# An antibody against the acidic helix of a Holliday junction resolvase

A glutamate near the end of a helix, with more glutamates beside it, marked the site on this Holliday junction resolvase, an enzyme that cuts four-way DNA junctions. The binder was an antibody Fv with a heavy chain (HC) and a light chain (LC).

Target sequence: MIYQKIVINLEPKAQSRPRFARCGRGVVAYEKKEMRVWRAKCSELIEEAFRAEELMEGPLKIDVTFYILPPKYISSKKKLKEKLEAEEIFCDKKPDVDNYLKALLDSMTGVIFKDDGQVVECRARKLYSLKPRIEFEIKEMLDND

Starting design: VH: EVQLVQSGPELKKPGASVKVSCKASGYTFTHLRINWVRQAPGQGLEWMGWIYDKFDVPTYADDFKGRFVFSLDTSVSTAYLQISSLKAEDTAVYYCERRAGTSNWGQGTLVTVSS VL: DIQVTQSPSSLSASVGDRVTITCITSTDDIGNLNWYQQKPGKVPKLLISGAFNLQPGVPSRFSGSGSGTDFTLTISSLQPEDVATYYCLQRGLEPDTFGQGTKVEIK

In silico complex, binder last:
């Protein structure tokens, strides 16, 4: 019962850098609340859409598209309207695609798979869209593939 | 067959505290994620917030920041709602809900606060 | 500060009528809005998730539509067992917010 394409209606968010605070004589790493809230919501939506009863085992392949809200200098240009509506404009600005992927994979952990180390092949891209969301496909890699 | 079973009704005086439990069963390998919803007599549903053990942060709606505290005991798959300094306006049915493929609701816990 | 306004607050219709309930949100819901049914004396039940996705066991006469800030629950042919209060729930990174409810009765 594995869907070909899963749509998560949530604006993509990139993994933020850890922050540090003093705690007694030491230093602890911590993360902004907004990052944790985002991952919790993403995880909820993944579980609703994926509907798996058991975690996937073995090696996994994932293909992800992050649909990013465009900045005004893109969304205001008439020449780009058709390409933007067709979702054909790459997002070549920060945050980096690997940081978006880190946040997504953490949201999948404990919902789709036990450990993101199971992901042996990954393809990801960022596109501008007026309909921000995350789309992905995930499947088990069979032996001798 | 996920089931949420809540603790029984409570009758309390103003100023007391109450702790409502919500035990989840019928699933494995999932983190415990629970929404709390209040319904005062004759009124609509109010989302109070949620708690999710994986990300270590309860989230409260603005009206429920303060006297309302969510907690989890994952060893027994149970979520708790504690209300301190009870007021008459806290009289309501309190529901727990889990959304995971399907939506599962507890049966509700009536908390009555009267002198 | 999310505000969710349902309309109408109540309605009365005949068996077989088409019933439409609307939900207007103060900010865009990008397709996560839920619809719930609460029959008298019962716990709420999820009917539609993600604005459009009919839940298992829910009759096909129920459907959801809409986008942006405007969402609609439709009952294509009202049945006696559909007497209930219906709620929408705005979902997103902001705290979830229920609409105030729409009470549906049979004439």
């Amino acid at each position: 019962m594995i869907y070909q394409k899963i749509v998560i209606n949530l604006e993509p968010k990139a993994q933020s850098r850890p922050r540090f605070a003093r705690c007694g004589r030491g230093v602890v790493a911590y993360e902004k609340k907004e990052m944790r809230v985002w991952r919790a919501k993403c995880s909820e939506l993944i579980e609703e859409a994926f509907r798996a009863e058991e975690l996937m085992e073995g090696p996994l392949k994932i293909d992800v598209t992050f649909y990013i809200l465009p900045p005004k200098y893109i969304s205001s240009k008439k020449k780009l309207k058709e390409k933007l509506e067709a979702e054909e404009i790459f997002c070549d600005k920060k945050p980096d695609v690997d940081n978006y992927l880190k946040a997504l994979l953490d949201s999948m952990t404990g919902v789709i798979f036990k450990d993101d180390g199971q992901v042996v092949e990954c393809r990801a891209r960022k596109l501008y869209s007026l309909k921000p969301r995350i789309e992905f496909e995930i499947k088990e890699m069979l032996d001798n593939d | 067959e996920v089931q949420l079973v809540q603790s029984g009704p409570e009758l309390k005086k103003p100023g007391a505290s109450v702790k409502v439990s919500c035990k989840a069963s019928g699933y494995t390998f999932t983190h415990l994620r629970i929404n709390w919803v209040r319904q005062a007599p004759g009124q609509g549903l109010e989302w109070m917030g949620w708690i999710y053990d994986k990300f270590d942060v309860p989230t409260y709606a603005d009206d429920f920041k303060g006297r309302f505290v969510f907690s989890l005991d994952t060893s027994v798959s149970t979520a708790y709602l504690q209300i301190s300094s009870l007021k008459a306006e806290d009289t309501a049915v309190y529901y727990c809900e889990r959304r995971a493929g399907t939506s599962n609701w507890g049966q509700g816990t009536l908390v009555t606060v009267s002198s | 500060d999310i505000q969710v306004t349902q309309s109408p607050s109540s309605l009365s219709a005949s068996v077989g009528d088409r019933v439409t309930i609307t939900c207007i949100t103060s900010t865009d819901d990008i397709g996560n809005l839920n619809w719930y049914q609460q029959k008298p004396g019962k716990v709420p039940k999820l009917l539609i998730s993600g604005a459009f996705n009919l839940q298992p066991g829910v009759p096909s006469r129920f459907s959801g539509s809409g986008s942006g800030t405007d969402f609609t629950l439709t009952i294509s042919s009202l049945q006696p067992e559909d007497v209930a209060t219906y709620y929408c729930l705005q979902r997103g990174l902001e705290p979830d917010t229920f609409g105030q409810g729409t009470k549906v009765e049979i004439k």

All structures were computed, and every verdict on binding came from a prediction, not a measurement. Numbering runs sequentially along each chain, without an antibody numbering scheme. Binder residues carry HC or LC, and all others belong to the target.

That glutamate was Glu47. It shared a helix face with Glu44, Glu48 and the basic Lys41, while loops around Glu53 and Gly110 bordered the site. Each variant was made from the best design so far and compared with it.

## CDR-H3 and the end of the helix

The first variant combined HC Thr28 to Lys with HC Gly101 to Tyr. The threonine had only grazed Glu53, and the glycine had made slight contact with Glu47, Glu48 and Arg51. Predicted affinity rose, and both mutations were kept. HC Lys28 lay against Glu54, while HC Tyr101 rested on Arg51 and formed a backbone-to-backbone hydrogen bond with Glu47. HC Tyr52 lost its hydrogen bond to Ser43. Both larger residues probably filled unused space, but their contributions could not be separated.

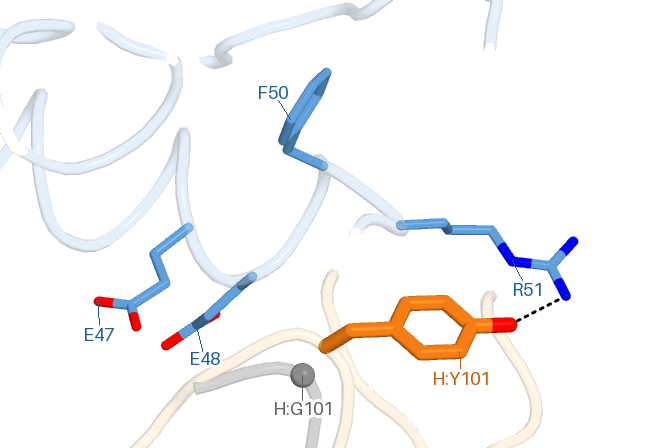
HC Gly101 to Tyr near Glu47, Glu48, Phe50 and Arg51, with the old side chain gray, the new one orange and target residues blue. In every panel, a dashed line is a polar contact in that particular model; only those that persist from model to model count as bonds in the text.

HC Tyr101 to Phe was paired with LC Ile30 to Ser. The tyrosine had touched Glu47 and Arg51, and the isoleucine Asn9 and Leu10. The pair was predicted to be neutral and was not adopted. HC Phe101 preserved the tyrosine's contacts, LC Ser30 only brushed Asn9, and HC Tyr52 regained its bond to Ser43. Unless opposing effects cancelled, neither the hydroxyl nor the isoleucine mattered much.

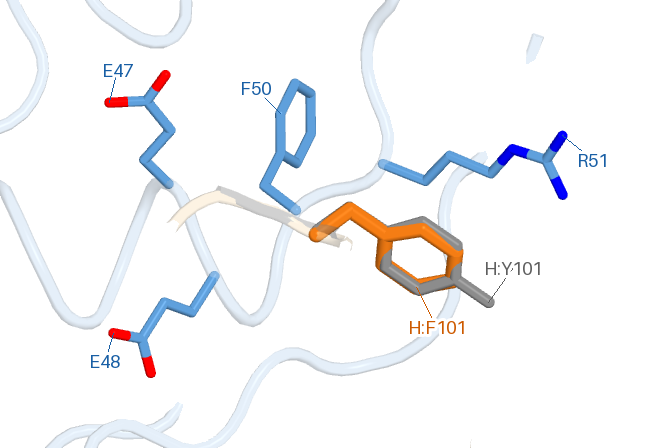
HC Tyr101 to Phe beside Glu47, Glu48, Phe50 and Arg51.

HC Arg99 to Ser replaced a residue that formed a salt bridge with Glu44 and leaned on Glu48, although it also sat near the like charge of Lys41. Predicted affinity fell sharply. Serine scarcely reached Glu44 and Glu47, and LC Asn32 lost contact with Leu45. The arginine's reach and charge apparently outweighed any repulsion from Lys41.

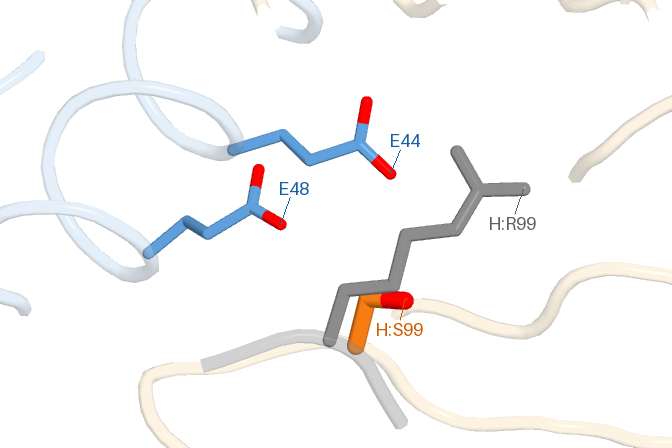
HC Arg99 to Ser near Glu44 and Glu48.

## The bordering loops and the helix face

HC Phe29 to Lys exchanged an aromatic ring that had rested against Leu55 and Val111. The result was a predicted gain, and this became the best design so far. The lysine contacted Glu47, Glu53 and Val111 and hydrogen-bonded to the backbones of Ala52, Glu53 and Val111. Its own backbone also bonded to Glu53, as did that of HC Lys28, and HC Thr30 made a backbone bond with Gly110. An ammonium group can donate hydrogen bonds to carbonyl oxygens, which a phenyl ring cannot, so it likely tied the target's loops to CDR-H1.

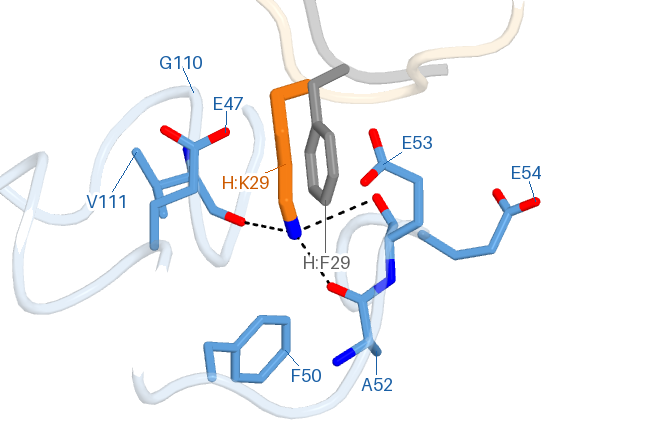
HC Phe29 to Lys among Glu47, Ala52, Glu53, Gly110 and Val111.

HC Ala100 to Ser added a hydroxyl to a small residue that sat against Glu47. The variant scored far below the best design so far. Serine made only glancing contact with Glu47 and Glu53, and Glu47 lost both its salt bridge with HC Arg98 and its contact with HC Lys29. New hydrogen bonds from LC Ser49 and LC Asn53 to Glu48 did not compensate. The hydroxyl may have disturbed a close fit around Glu47.

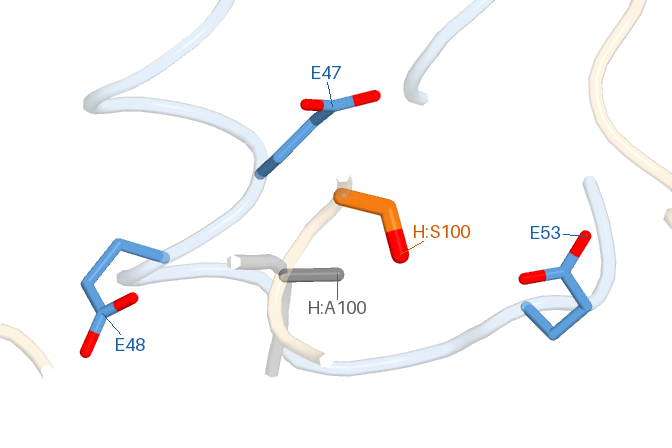
HC Ala100 to Ser near Glu47, Glu48 and Glu53.

LC Arg91 to His altered a side chain that formed salt bridges with Glu44 and Glu48 while lying close to Lys41. Predicted affinity was essentially unchanged, and arginine stayed. Histidine touched and hydrogen-bonded to the same glutamates, but neighbouring LC contacts with Asn9, Lys41 and Leu45 disappeared. A full positive charge seemed dispensable here.

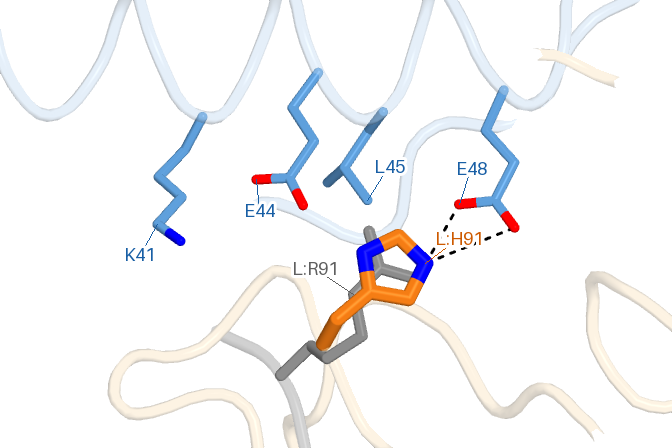
LC Arg91 to His beside Lys41, Glu44, Leu45 and Glu48.

HC Lys28 to His came with HC Tyr101 to Glu. The lysine had touched Glu53 and Glu54, with a backbone bond to the former, while the tyrosine had bonded to Glu47 and rested on Arg51. Together they were predicted to be deleterious. Both bonds vanished, as did those from HC Lys29 to Glu53. HC His28 still touched Glu53 and Glu54, and HC Glu101 contacted Arg51, Ala52 and Glu53 but brought negative charge close to Glu47. Repulsion was a plausible cause, though either mutation could have been responsible.

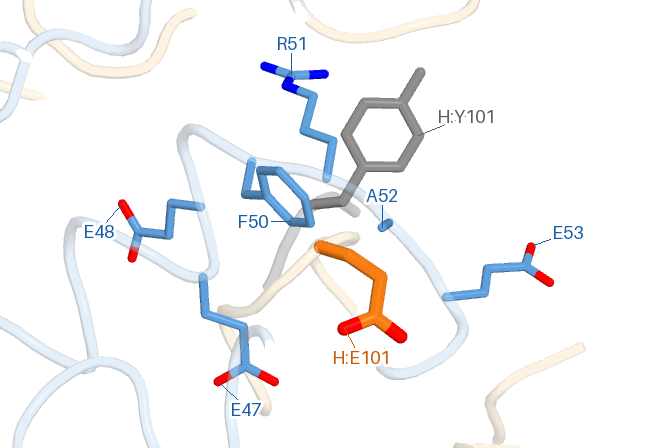
HC Tyr101 to Glu near Glu47, Arg51, Ala52 and Glu53.

Another variant joined HC Lys29 to Ile with HC Phe55 to Met. The lysine had bonded to the loop backbones, and the phenylalanine had covered Arg39 and Ala40. A large predicted loss followed. The binder shifted, leaving HC Ile29 without a stable contact and HC Met55 against Lys33, Arg36 and Val37, while HC Lys28 let go of Glu53 and Glu54. Isoleucine's side chain cannot form hydrogen bonds, which may explain the shift, but the methionine could also have contributed.

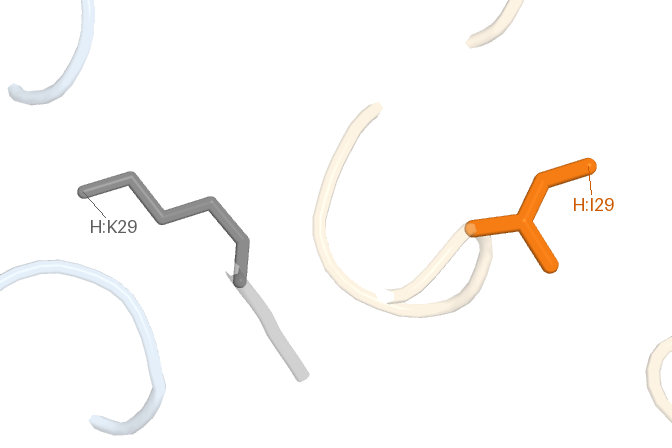
HC Lys29 to Ile, with the old binder laid onto the new pose and no target residue close enough to draw.

## The rim and the arginines facing the helix

HC Val57 to Thr changed a rim residue that only skimmed Arg36. It was predicted to be neutral, and valine was retained. Threonine, which has a similar shape, touched Arg36 just as lightly, so its hydroxyl probably had little to do.

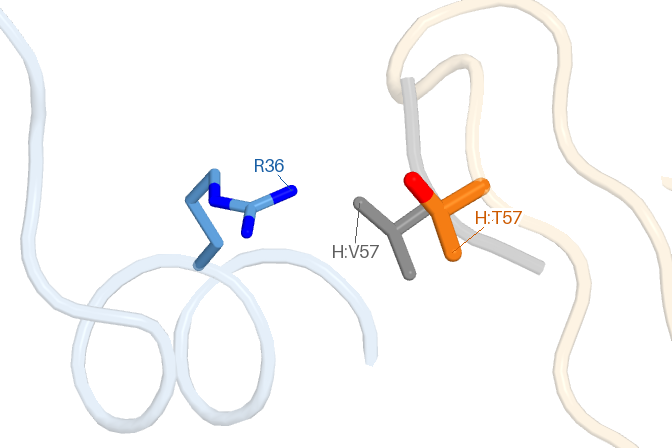
HC Val57 to Thr beside Arg36.

HC Arg99 to Asn revisited an arginine that by now formed salt bridges with both Glu44 and Glu48. Predicted affinity was lower. Asparagine hardly touched either. Like serine, it was probably too short to replace arginine, and it lacked the complementary charge.

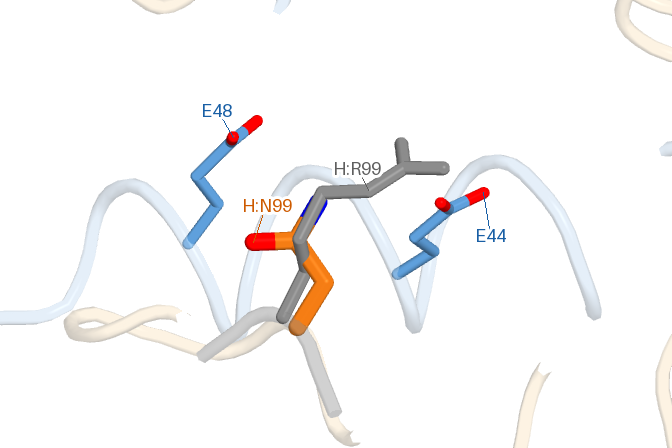
HC Arg99 to Asn near Glu44 and Glu48.

HC Arg33 to Asp reversed the charge of a residue paired with Glu44 and Glu47. Predicted affinity dropped steeply. No reliable binding arrangement emerged, so new contacts could not be assigned. A carboxylate facing these glutamates would be expected to turn attraction into repulsion.

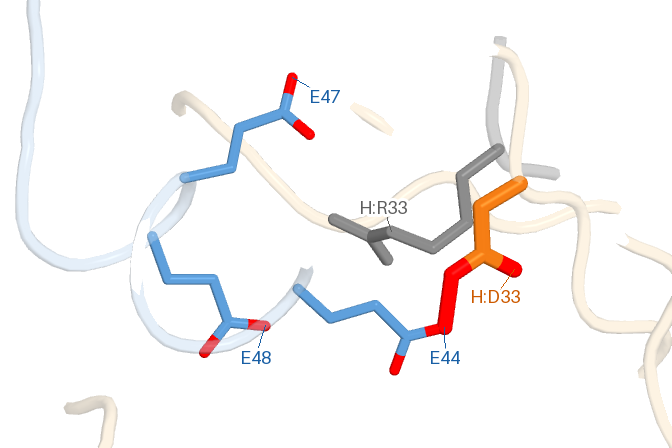
HC Arg33 to Asp with Glu44, Glu47 and Glu48.

HC Gly26 to Asp added a side chain where glycine had just brushed Glu53. This variant scored below the best design so far. Aspartate found no lasting partner. HC Lys28 gained a salt bridge with Glu54 but lost Glu53, and HC Lys29 lost Glu47. The added charge or the loss of glycine's flexibility may have displaced CDR-H1.

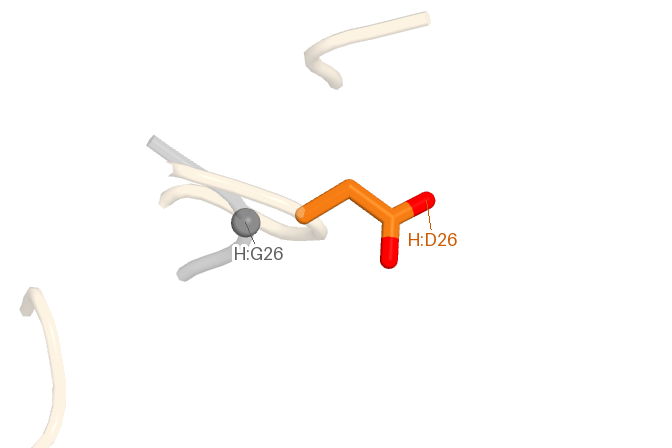
HC Gly26 to Asp, with no target residue near enough to be shown.

## CDR-L3 and the HC residues around the glutamates

LC Arg91 to Gln again replaced the arginine that paired with Glu44 and Glu48 close to Lys41. Predicted affinity was higher, and the mutation was carried forward. Glutamine hydrogen-bonded to both glutamates and lay against Leu45. HC Arg33 gained a salt bridge with Glu48, while LC Ile30 lost Asn9. Relief of repulsion was probably not the whole reason, since histidine had offered that too. The fit against Leu45 and the extra salt bridge may have made the difference.

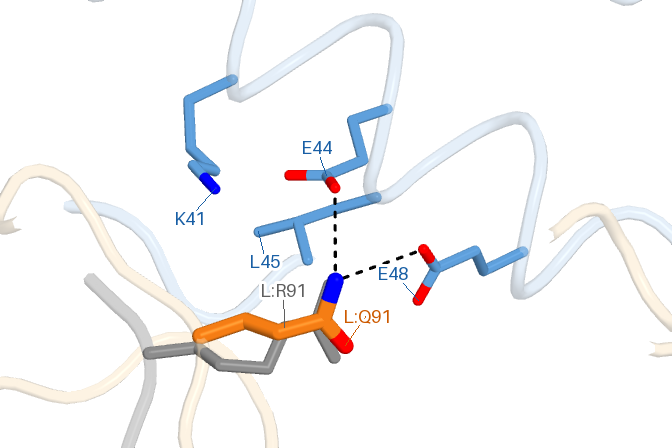
LC Arg91 to Gln among Lys41, Glu44, Leu45 and Glu48.

HC Lys29 to Tyr was combined with HC Arg33 to Lys. The old lysine had held the loop backbones, and the arginine had bridged to Glu44, Glu47 and Glu48. The pair was predicted to be strongly deleterious. The model could not place the binder with confidence. Tyrosine lacks the ammonium group, and lysine lacks arginine's broad guanidinium, so either mutation might have caused the loss.

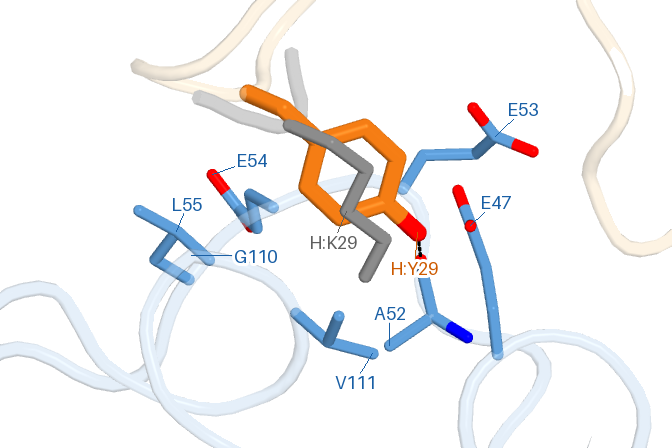
HC Lys29 to Tyr near Glu47, Ala52, Glu53, Gly110 and Val111.

HC Arg33 to Tyr changed only the arginine that engaged those glutamates. Predicted affinity was much lower. Again there was no dependable pose. Since tyrosine carries no negative charge, the result suggested that losing the arginine was costly even without added repulsion.

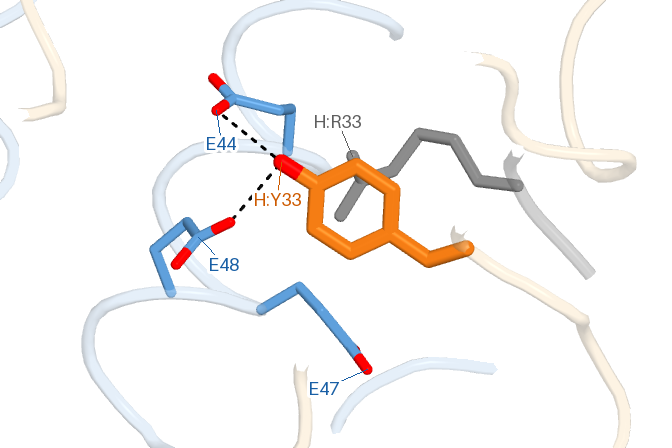
HC Arg33 to Tyr with Glu44, Glu47 and Glu48.

HC Ala100 to Arg accompanied LC Gln91 to His. The alanine had touched Glu47, and the glutamine Glu44, Leu45 and Glu48. The outcome was a large predicted loss. HC Arg100 contacted Glu47 and bonded to the Val111 backbone, while LC His91 kept the glutamate bonds but not Leu45. HC Lys29 traded Glu47 for Leu55 and Glu57, and HC Lys28 lost Glu53. The bulky arginine may have pushed CDR-H1 aside, although the histidine could share the blame.

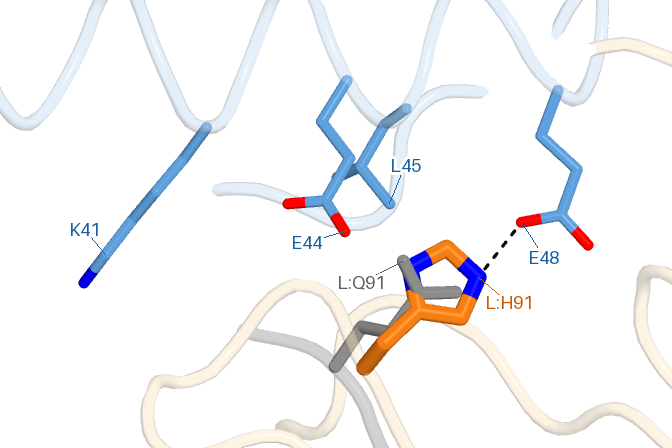
LC Gln91 to His beside Lys41, Glu44, Leu45 and Glu48.

## The interface as a whole

The best design overall carried HC Thr28 to Lys, HC Phe29 to Lys, HC Gly101 to Tyr and LC Arg91 to Gln. It scored far above the starting design, and its interface was predicted with confidence.

Final design: VH: EVQLVQSGPELKKPGASVKVSCKASGYKKTHLRINWVRQAPGQGLEWMGWIYDKFDVPTYADDFKGRFVFSLDTSVSTAYLQISSLKAEDTAVYYCERRAYTSNWGQGTLVTVSS VL: DIQVTQSPSSLSASVGDRVTITCITSTDDIGNLNWYQQKPGKVPKLLISGAFNLQPGVPSRFSGSGSGTDFTLTISSLQPEDVATYYCLQQGLEPDTFGQGTKVEIK

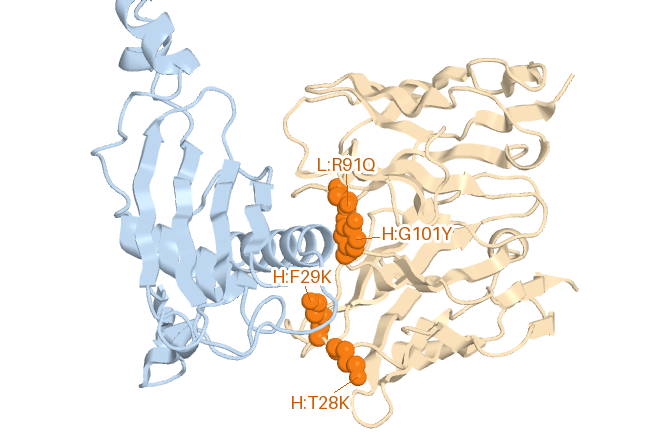
The final complex, with the target pale blue, the binder pale orange and side chains that differ from the start as orange spheres.

The predictions favored long, basic side chains facing the glutamates: HC Arg33 for Glu44, Glu47 and Glu48, and HC Arg99 for Glu48. HC Arg98, which was never varied, paired with Glu47 and Glu53. They also favored lysine at HC 29 to bond to the loop backbones, a small nonpolar alanine at HC 100, and a neutral glutamine at LC 91, near Lys41. Lysine at HC 28 and an aromatic ring at HC 101 looked useful, though they were introduced together, and HC 57 tolerated a conservative swap.

The modelled results argued against acidic residues near the glutamates, against replacing HC Arg33 or shortening HC Arg99, and against enlarging HC Ala100. Positive charge was favored only where it fitted without disturbing the contacts around Glu47 and Glu53.